# Side-chain replacements in a minibinder against Listeria CheY

The starting design is a 91-residue minibinder modelled with its sheet and a helix against the chemotaxis protein CheY of Listeria monocytogenes serovar 1/2a. All structures and binding outcomes here are computed predictions, not assay results.

Target sequence: MLKLLIVDDAMFMRTMIKNIVKDSDFEVVAEAENGLEAVKKYDEVKPDIVTLDITMPEMDGLEALAQIMAKDPSAKVIMCSAMGQQGMVVDAIKKGAKDFIVKPFQADRVLEALEKAAK

Starting binder sequence: MKFKIKVKIMKDGNALEVIQKENSGYFEIGNIKKGNYVKFYLNDKTDEVKQLIKGKWISFIDEDLTEEEKEKLKKEMKEYIEEVAKAFLAQ

In silico complex, binder last:
Amino acid sequence: MLKLLIVDDAMFMRTMIKNIVKDSDFEVVAEAENGLEAVKKYDEVKPDIVTLDITMPEMDGLEALAQIMAKDPSAKVIMCSAMGQQGMVVDAIKKGAKDFIVKPFQADRVLEALEKAAK
Amino acid sequence: MKFKIKVKIMKDGNALEVIQKENSGYFEIGNIKKGNYVKFYLNDKTDEVKQLIKGKWISFIDEDLTEEEKEKLKKEMKEYIEEVAKAFLAQ
């Protein structure tokens, strides 16, 4: 089982990803509601992969990505974005994100992105 | 939740459908050329909050949720649907 950290400030969104990865090779080992918590949980849990929402209170996803990559350049992070956030997605890829998924999440696209990034 | 019945199909095949009843709503967004849709169902009277995943309706609500958490999920789902629909319609 590959360890997944889900980062999104909405319980609905985290539950959606949990439902999508149910019965997959990915096990959700932690959840975070903001970027500060994400950086902390990353260190505590050492996940194999992270799904990281771009827009969050406290510390946004781009800042959290930068901090995670600074501590672990091998980190595997998939950004989650809303429609119309293309510029932020480009910035995330430049900062080291492996891929991105766009809301609304299609289950096969989420699983494909996770599988590719985990390789 | 107050969704109007609406269908809009874009030139690239992206489509949105919302069917609303007094206490329930159905939301579908996807691409009609690819046939890949995200489908949600919400019912405020029955506490149904669910999504179609791999041909099965999967509930967001389970036995472990408090009443406060159930209301949070319903609110967040409604907000998500509205945000996605707004972004879709702005294209």
């Amino acid at each position: 089982m590959l360890k997944l950290l889900i980062v999104d400030d909405a319980m609905f969104m985290r539950t959606m990803i949990k439902n999508i990865v149910k019965d997959s090779d990915f096990e959700v080992v932690a959840e975070a509601e903001n970027g500060l918590e994400a950086v902390k949980k990353y260190d505590e849990v050492k996940p194999d992969i992270v799904t990281l929402d771009i827009t969050m209170p406290e510390m946004d996803g781009l800042e959290a990505l930068a901090q995670i990559m600074a501590k672990d350049p091998s980190a595997k992070v998939i950004m989650c974005s809303a429609m119309g956030q293309q510029g932020m997605v480009v910035d995330a890829i430049k900062k080291g994100a492996k891929d991105f998924i766009v809301k609304p999440f299609q289950a096969d696209r989420v699983l494909e992105a996770l599988e590719k990034a985990a390789k | 939740m107050k969704f109007k019945i609406k269908v809009k199909i874009m030139k690239d095949g992206n489509a949105l459908e919302v069917i609303q009843k007094e206490n329930s709503g159905y939301f579908e967004i996807g691409n009609i050329k690819k046939g890949n849709y995200v489908k949600f169902y919400l019912n405020d009277k029955t506490d149904e909050v669910k999504q179609l995943i791999k041909g099965k309706w999967i509930s967001f609500i389970d036995e472990d949720l408090t009443e406060e958490e159930k209301e949070k999920l319903k609110k967040e789902m409604k907000e998500y649907i509205e945000e996605v629909a707004k972004a879709f319609l702005a294209q």

Binder Phe40, Phe60, Leu73, Met77 and Tyr80 surround target Phe12, part of a largely nonpolar helical surface, while binder Glu76 hydrogen-bonds to the backbone of target Met11 and Phe12. Binder Ile29, Val38, Tyr80 and Val84 cover Pro104 in a neighboring target loop. At the edges, binder Ile53 and Ile58 meet target Asn19, and binder Ala87 meets target Met83.

Each step makes replacements in the best binder so far, called the baseline, and is judged against it.

Step 1. S24T+N36K+F60L+D64N changes binder Asn36, hydrogen-bonded to target Gln106, binder Phe60, against target Phe12, Thr15 and Met16, and two positions without steady contacts. The predicted outcome for engagement is a loss, and the baseline stands. Binder Leu60 keeps the same partners, but Lys36 lacks the hydrogen bonds. Either those missing bonds or leucine's smaller surface may contribute.

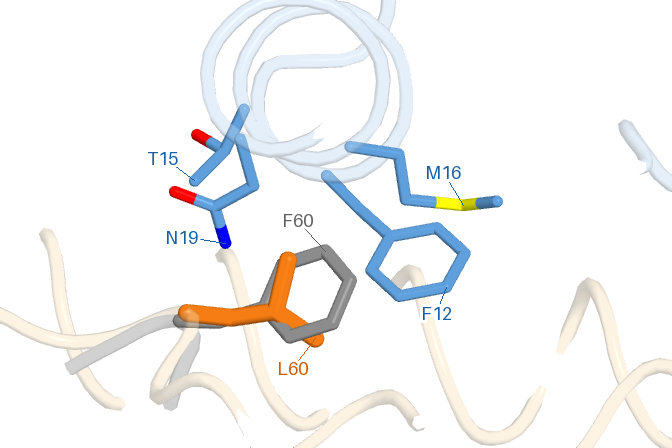
F60L is shown with the old side chain in gray, the new one in orange, and target Phe12, Thr15, Met16 and Asn19 in blue. Only one of the repeated predictions is pictured each time, with dashes for its possible hydrogen bonds; the discussion ignores those that don't recur across predictions.

Step 2. F60V+Y80V replaces binder Phe60, on the target helix, and binder Tyr80, which spans target Phe12, Met13, Met16, Lys103 and Pro104 and hydrogen-bonds to the Phe105 backbone. Modelled association is strongly disfavored relative to the baseline. Neither valine reaches target Met16, and binder Val80 retains only target Phe12 and Met13. Valine is probably too short to fill these spaces.

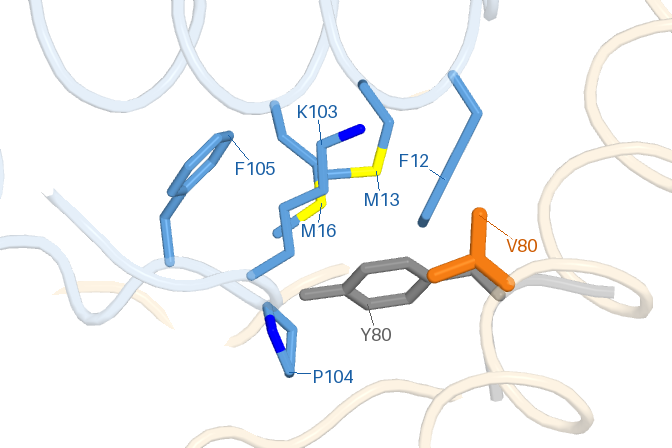
Y80V is shown with target Phe12, Met13, Met16, Lys103, Pro104 and Phe105.

Step 3. K45E+F60M+K72E+Y80H alters the same two rings beside target Phe12, along with binder Lys72, on target Met11, and noncontacting binder Lys45. The variant is predicted to engage about as strongly as the baseline and is not kept. Binder Met60 preserves phenylalanine's partners, and His80 still bridges the target helix and loop without the hydrogen bond. Both seem to offer reach that valine lacks.

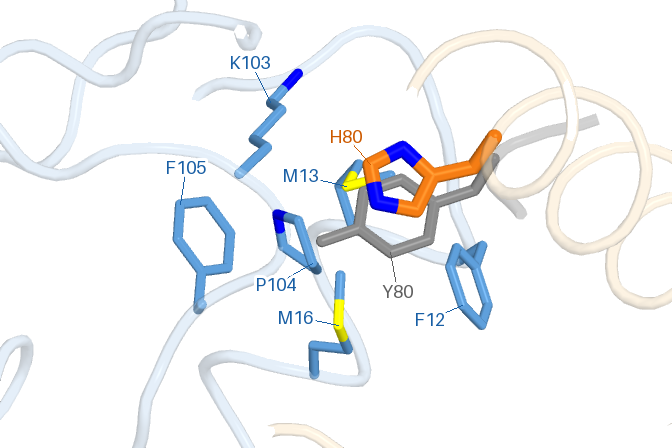
Y80H is shown with target Phe12, Met13, Met16, Lys103, Pro104 and Phe105.

Step 4. E69V+V84R replaces binder Glu69, against target Met11, and binder Val84, against target Pro104. Modelling suggests a large loss of affinity. Binder Val69 keeps its contact, but Arg84 only grazes target Met83 and Pro104, and binder Ile29 leaves that proline. A long, charged side chain probably suits this nonpolar patch poorly.

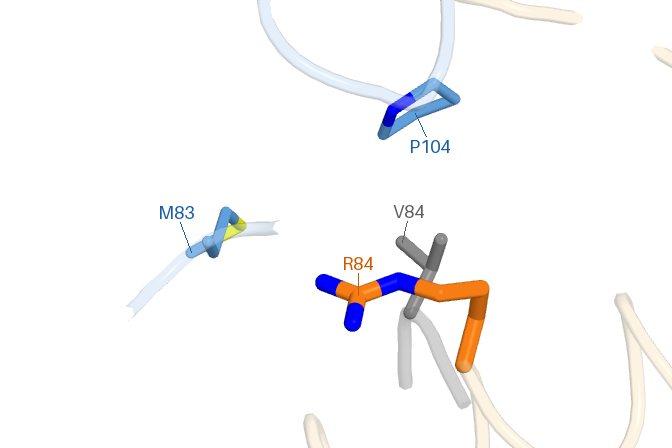
V84R is shown with target Met83 and Pro104.

Step 5. F40L+I58V+S59D+F60M changes binder Phe40 and Phe60, both on target Phe12 and Met16, and binder Ile58 and Ser59, beside target Asn19. Predicted affinity stays about the same, so the baseline remains. Binder Leu40 gives up target Met16, while binder Gln51 gains hydrogen bonds to that residue's backbone and to target Asn19. These may offset the lost packing.

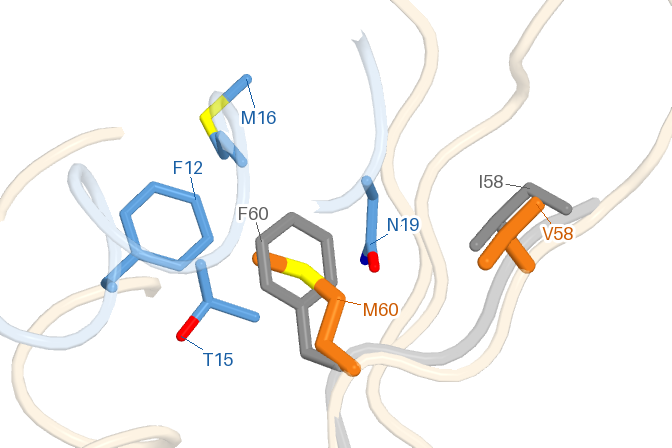
F60M and I58V are shown with target Phe12, Thr15, Met16 and Asn19.

Step 6. I58V+F60M+Y80H shortens binder Ile58, on target Asn19, and replaces two rings bordering target Phe12. The target is predicted to be engaged about as well as by the baseline, which stays. Binder Val58 and Met60 keep their partners, while His80 loses target Met16 and the Phe105 bond. The hydrogen bonds from binder Gln51 appear again and may compensate.

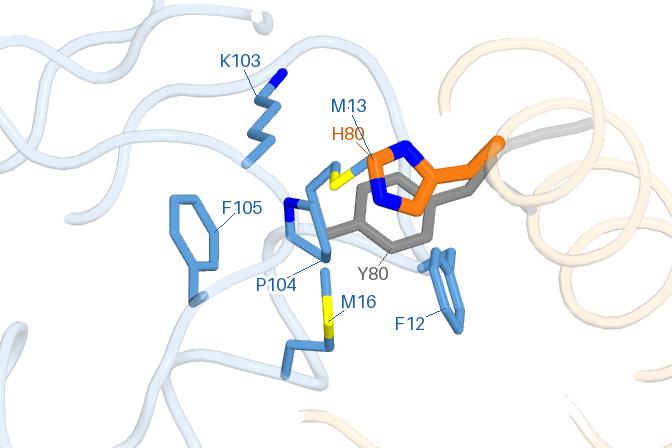
Y80H is shown among target Phe12, Met13, Met16, Lys103, Pro104 and Phe105.

Step 7. I58V+F60M+K72Q changes three binder residues lying along the target helix from Met11 to Asn19. The computed outcome is essentially no change, and nothing is carried forward. All three keep their partners and binder Gln51 forms its hydrogen bonds, but some packing elsewhere lapses. Gains and losses apparently balance.

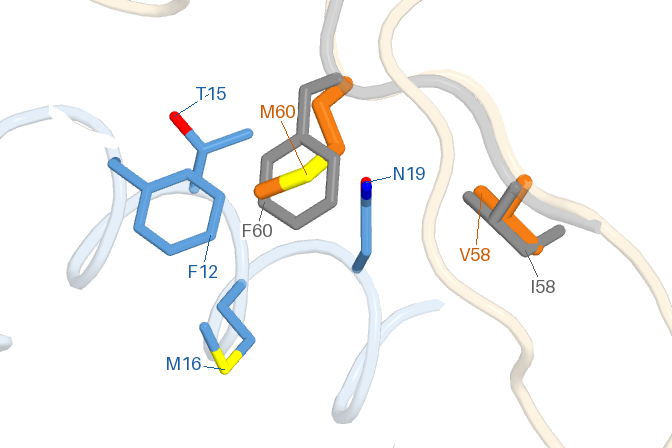
F60M and I58V are shown beside target Phe12, Thr15, Met16 and Asn19.

Step 8. F40W+K54W+F60G+L73I replaces binder Phe40, Phe60 and Leu73, all around target Phe12, and binder Lys54, which brushes target Leu111. Predicted association is strongly disfavored relative to the baseline. The binder cannot be placed reliably, so its contacts are unknown. Removing one side chain while enlarging another plausibly disrupts the pocket for target Phe12.

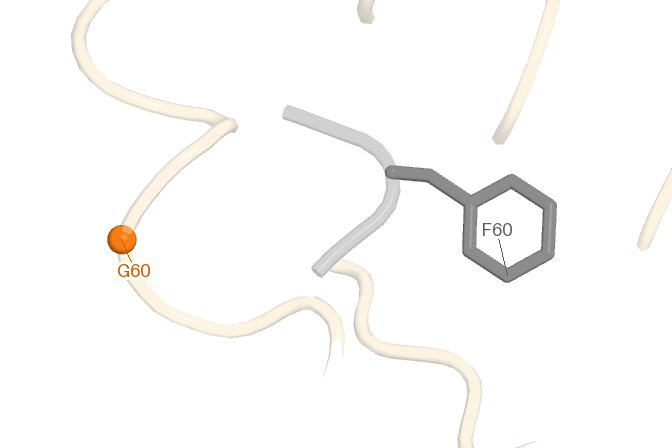
F60G is shown with the earlier binder laid onto the new pose.

Step 9. I19E+I32K+F60L+F88Y changes binder Phe60, on target Phe12, Thr15 and Met16, and three binder residues without steady contacts. The variant is predicted to engage less strongly than the baseline. Binder Tyr88 reaches target Met83, but binder Leu60 loses target Met16. Leucine may fit less well here, although the new charges could also disturb the binder's own packing.

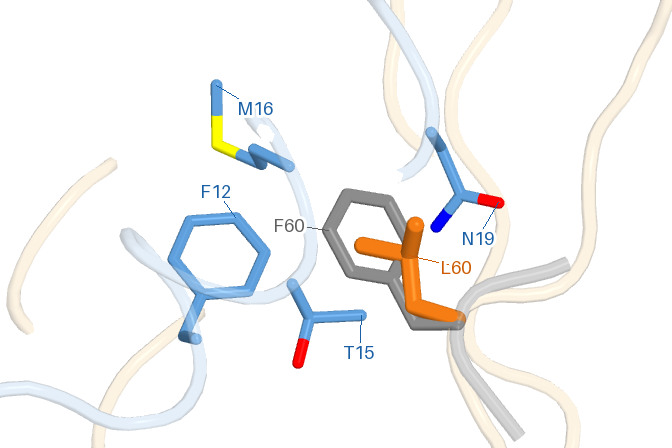
F60L is shown with target Phe12, Thr15, Met16 and Asn19.

Step 10. V38T+F60M replaces binder Val38, against target Pro104 and Gln106, and binder Phe60, on the target helix. Modelling suggests that affinity is roughly retained, and the baseline is unchanged. Binder Thr38 exchanges its packing for a hydrogen bond to the target Phe105 backbone, while binder Met60 keeps its partners and Gln51 gains hydrogen bonds. The overall trade appears even.

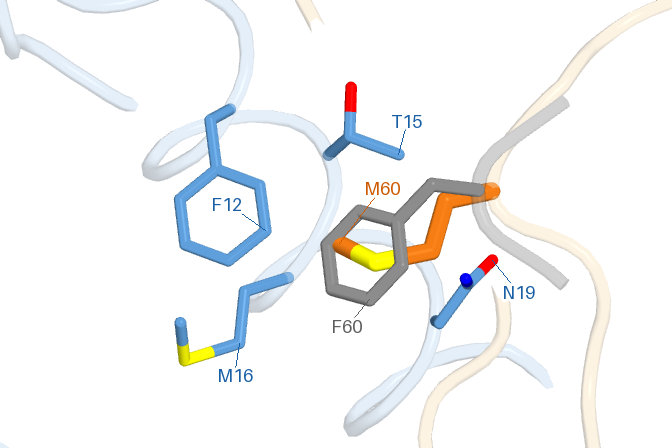
F60M is shown with target Phe12, Thr15, Met16 and Asn19.

Step 11. Q51W+K72M+A87W+F88W changes binder Gln51, which skims target Met16 and Phe105, binder Lys72 and Ala87, on target Met11 and Met83 respectively, and noncontacting binder Phe88. Predicted affinity goes down. Binder Trp51 covers target Met16, Asn19 and Ile20, and the other new tryptophans meet target Met83. However, binder Val38, Ile53 and Tyr80 lose contacts, suggesting that the added bulk displaces existing packing.

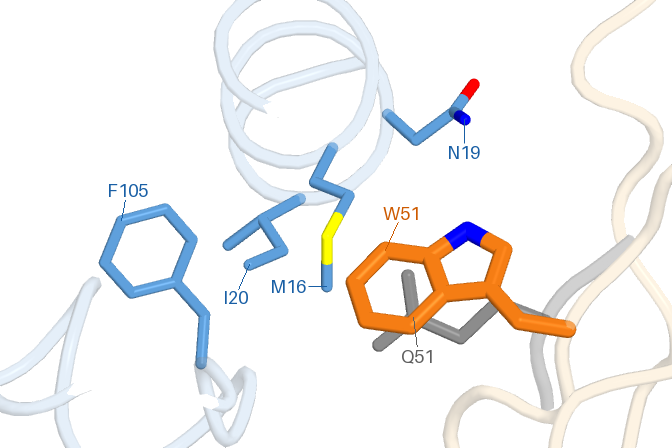
Q51W is shown with target Met16, Asn19, Ile20 and Phe105.

Step 12. Q51E+S59T+L73F+M77V replaces binder Leu73 and Met77, both against target Phe12, and binder Gln51 and Ser59, which touch the target only lightly. The target is predicted to be engaged far worse than by the baseline. No dependable binding geometry emerges, so contacts cannot explain the loss. A distorted pocket around target Phe12 is one possibility.

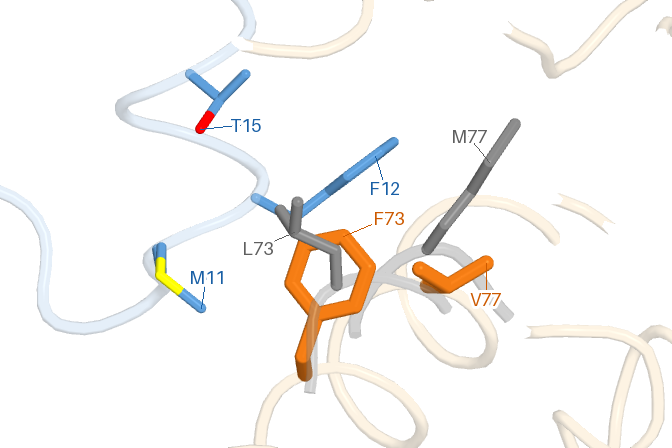
L73F and M77V are shown with target Met11, Phe12 and Thr15.

Step 13. V38F+M77Y+Q91V changes binder Val38, on target Pro104 and Gln106, binder Met77, on target Phe12, and binder Gln91, which grazes target Met83. The predicted outcome for engagement is a loss. Binder Phe38 adds target Phe105, but the binder shifts and its Phe40 leaves target Phe12 and Met16. The new rings may push it out of position.

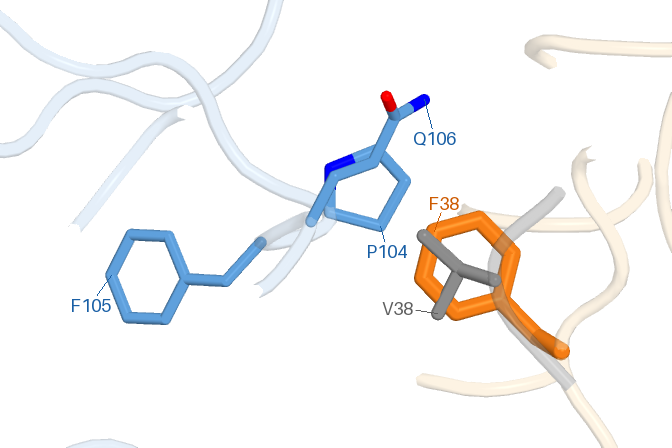
V38F is shown with target Pro104, Phe105 and Gln106.

Step 14. I29F+F40L+V84I alters binder Ile29 and Val84, on target Pro104, and binder Phe40, on target Phe12 and Met16. Modelled association is on par with the baseline, which is retained. Binder Phe29 adds target Met83 and binder Ile84 keeps the proline, whereas Leu40 makes only glancing contact. Better coverage of one patch may balance thinner coverage of the other.

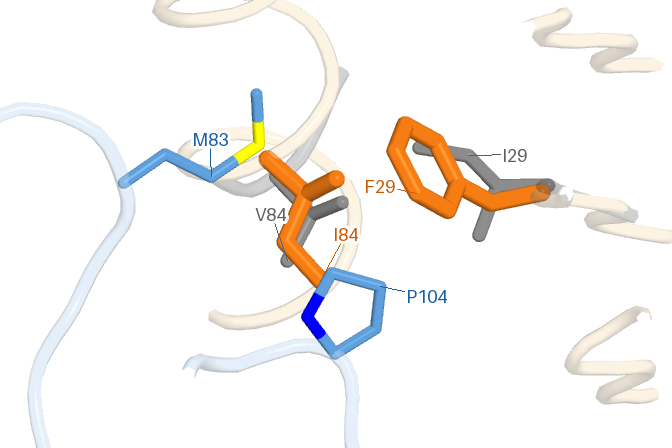
I29F and V84I are shown with target Met83 and Pro104.

Step 15. F40L+F60M+L73M+Y80H replaces four binder residues that all touch target Phe12. The variant is predicted to engage more strongly than the baseline and takes its place. All four retain target Phe12, binder Met73 adds target Thr15, and binder Gln51 meets target Met16 and hydrogen-bonds to Asn19. Flexible methionine may follow the helix surface more closely than leucine. The other three replacements appear in earlier neutral variants, which points toward L73M without isolating it.

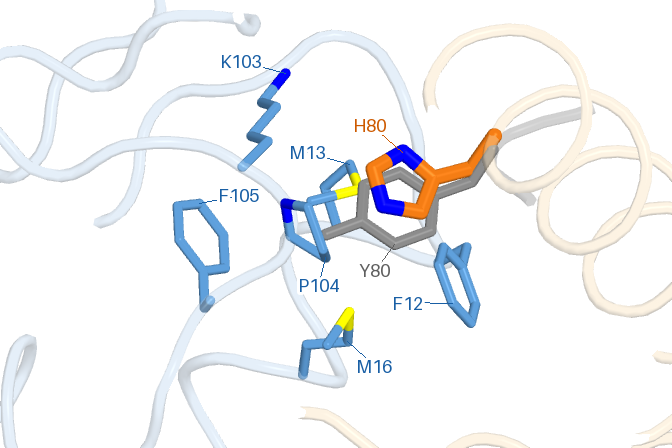
Y80H is shown beside target Phe12, Met13, Met16, Lys103, Pro104 and Phe105.

Step 16. E17K+K72Q changes binder Glu17, which has no steady target contact, and binder Lys72, on target Met11. Modelling suggests a gain in affinity, and both replacements are carried forward. Binder Gln72 keeps the same partner and Lys17 makes no steady contact, so the contacts do not explain the gain.

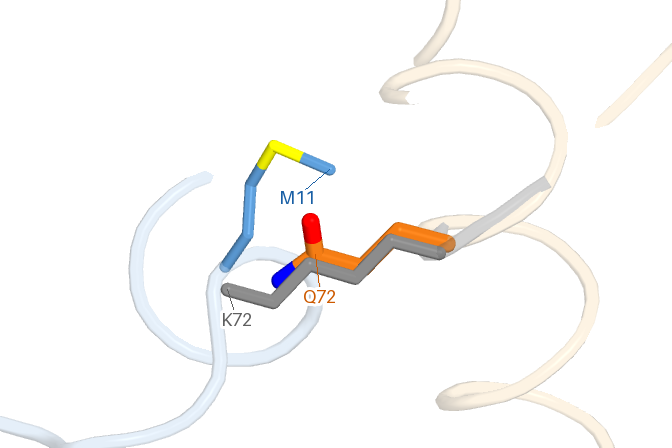
K72Q is shown with target Met11.

Step 17. M60F+M73L+H80Y+V84I restores three starting residues around target Phe12 and enlarges binder Val84, now against target Met83 and Pro104. Predicted affinity goes down, and the baseline stands. Binder Tyr80 regains its backbone hydrogen bond, but Leu73 loses target Thr15, binder Ile84 loses target Met83, and binder Leu40 leaves target Phe12. Binder Gln51 also loses its hydrogen bonds, suggesting that the pocket residues work as a set.

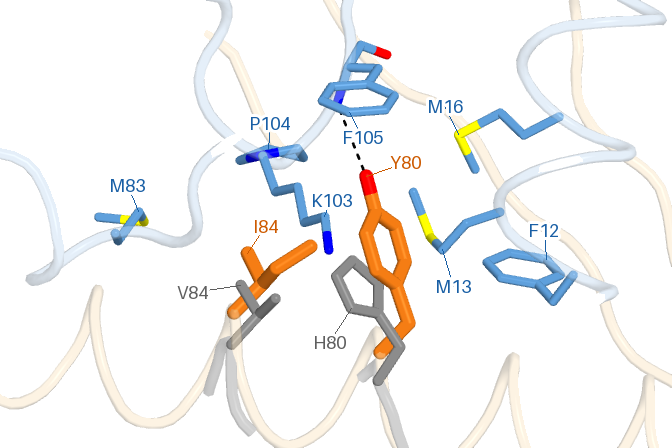
H80Y and V84I are shown with target Phe12, Met13, Met16, Met83, Lys103, Pro104 and Phe105.

Step 18. N36K+Y37M+A87I replaces binder Asn36, hydrogen-bonded to target Gln106, noncontacting binder Tyr37, and binder Ala87, on target Met83. The target is predicted to be engaged slightly better, and this variant becomes the baseline. Binder Lys36 loses the bond and lightly touches target Gln106 and Asp108, while binder Met37 brushes target Gln106. Weak attraction to target Asp108, or the larger nonpolar surface of binder Ile87 against target Met83, may account for the small gain.

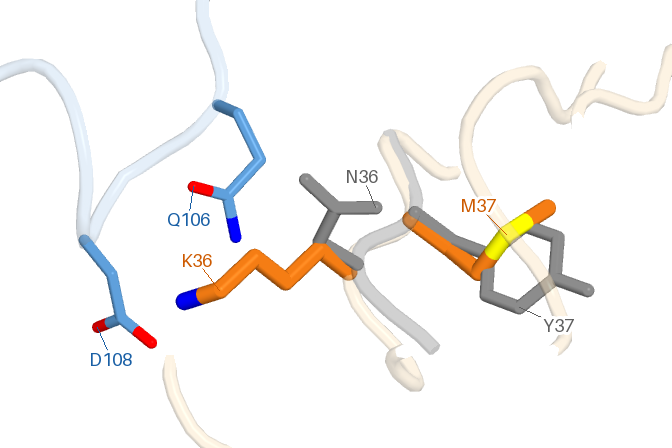
N36K and Y37M are shown with target Gln106 and Asp108.

Step 19. Q51A+H80F changes binder Gln51, hydrogen-bonded to target Asn19 and the Met16 backbone, and binder His80, on target Phe12, Met13, Lys103 and Pro104. The predicted outcome is essentially no change, and the baseline stays. Binder Ala51 keeps only packing against target Met16, and binder Phe80 loses target Phe12. New contacts from binder Val49 to target Phe12 and from binder Lys54 to target Ile20 may compensate.

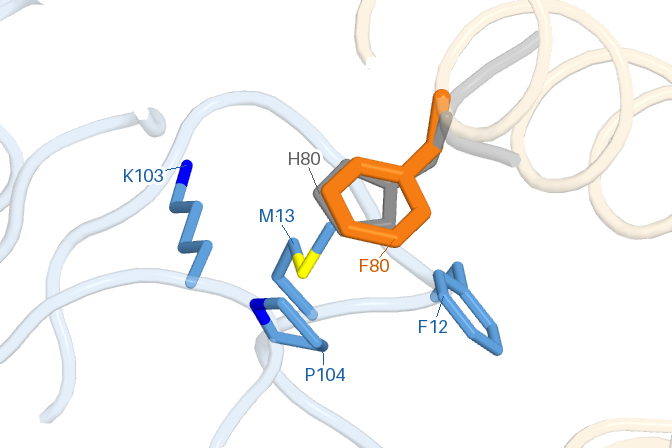
H80F is shown with target Phe12, Met13, Lys103 and Pro104.

The best design overall is that of step 18, which carries E17K+N36K+Y37M+F40L+F60M+K72Q+L73M+Y80H+A87I, accumulated in steps 15, 16 and 18. Its predicted binding is far better than that of the starting design, and its interface is modelled with confidence.

Final binder sequence: MKFKIKVKIMKDGNALKVIQKENSGYFEIGNIKKGKMVKLYLNDKTDEVKQLIKGKWISMIDEDLTEEEKEQMKKEMKEHIEEVAKIFLAQ

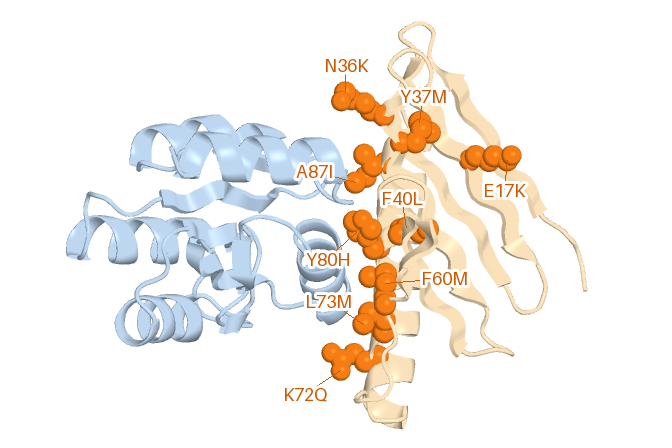
The final complex is shown with the target in pale blue, the binder in pale orange, and side chains that differ from the start as orange spheres.

Against this target, the predictions favor a fitted, mostly nonpolar pocket around target Phe12, formed by binder Leu40, Met60, Met73, Met77 and His80. Binder position 60 accepts methionine or phenylalanine, whereas every variant with leucine, valine or glycine there fares worse. Position 80 appears to need a ring that reaches from the target helix to Lys103 and Pro104, though tyrosine's hydrogen bond is dispensable. Binder Glu76 keeps its hydrogen bonds to the backbone of target Met11 and Phe12, but no step tests its importance.

Over target Met83 and Pro104, the predictions favor moderately sized nonpolar side chains, as in binder Ile29, Val38, Val84 and Ile87. Near target Asn19, binder Ile53 and Ile58 supply packing, while Gln51 and the Ser59 backbone add hydrogen bonds that seem replaceable by other contacts.

The predictions disfavor variants with valine at binder position 80, arginine at 84, aromatic rings at 38, 73 or 77, or several added tryptophans. Each of these comes with other replacements, so the individual cautions are inferences. Across the series, added bulk often makes new contacts at the expense of existing ones, and predicted binding is best where side chains fit the target helix and loop together.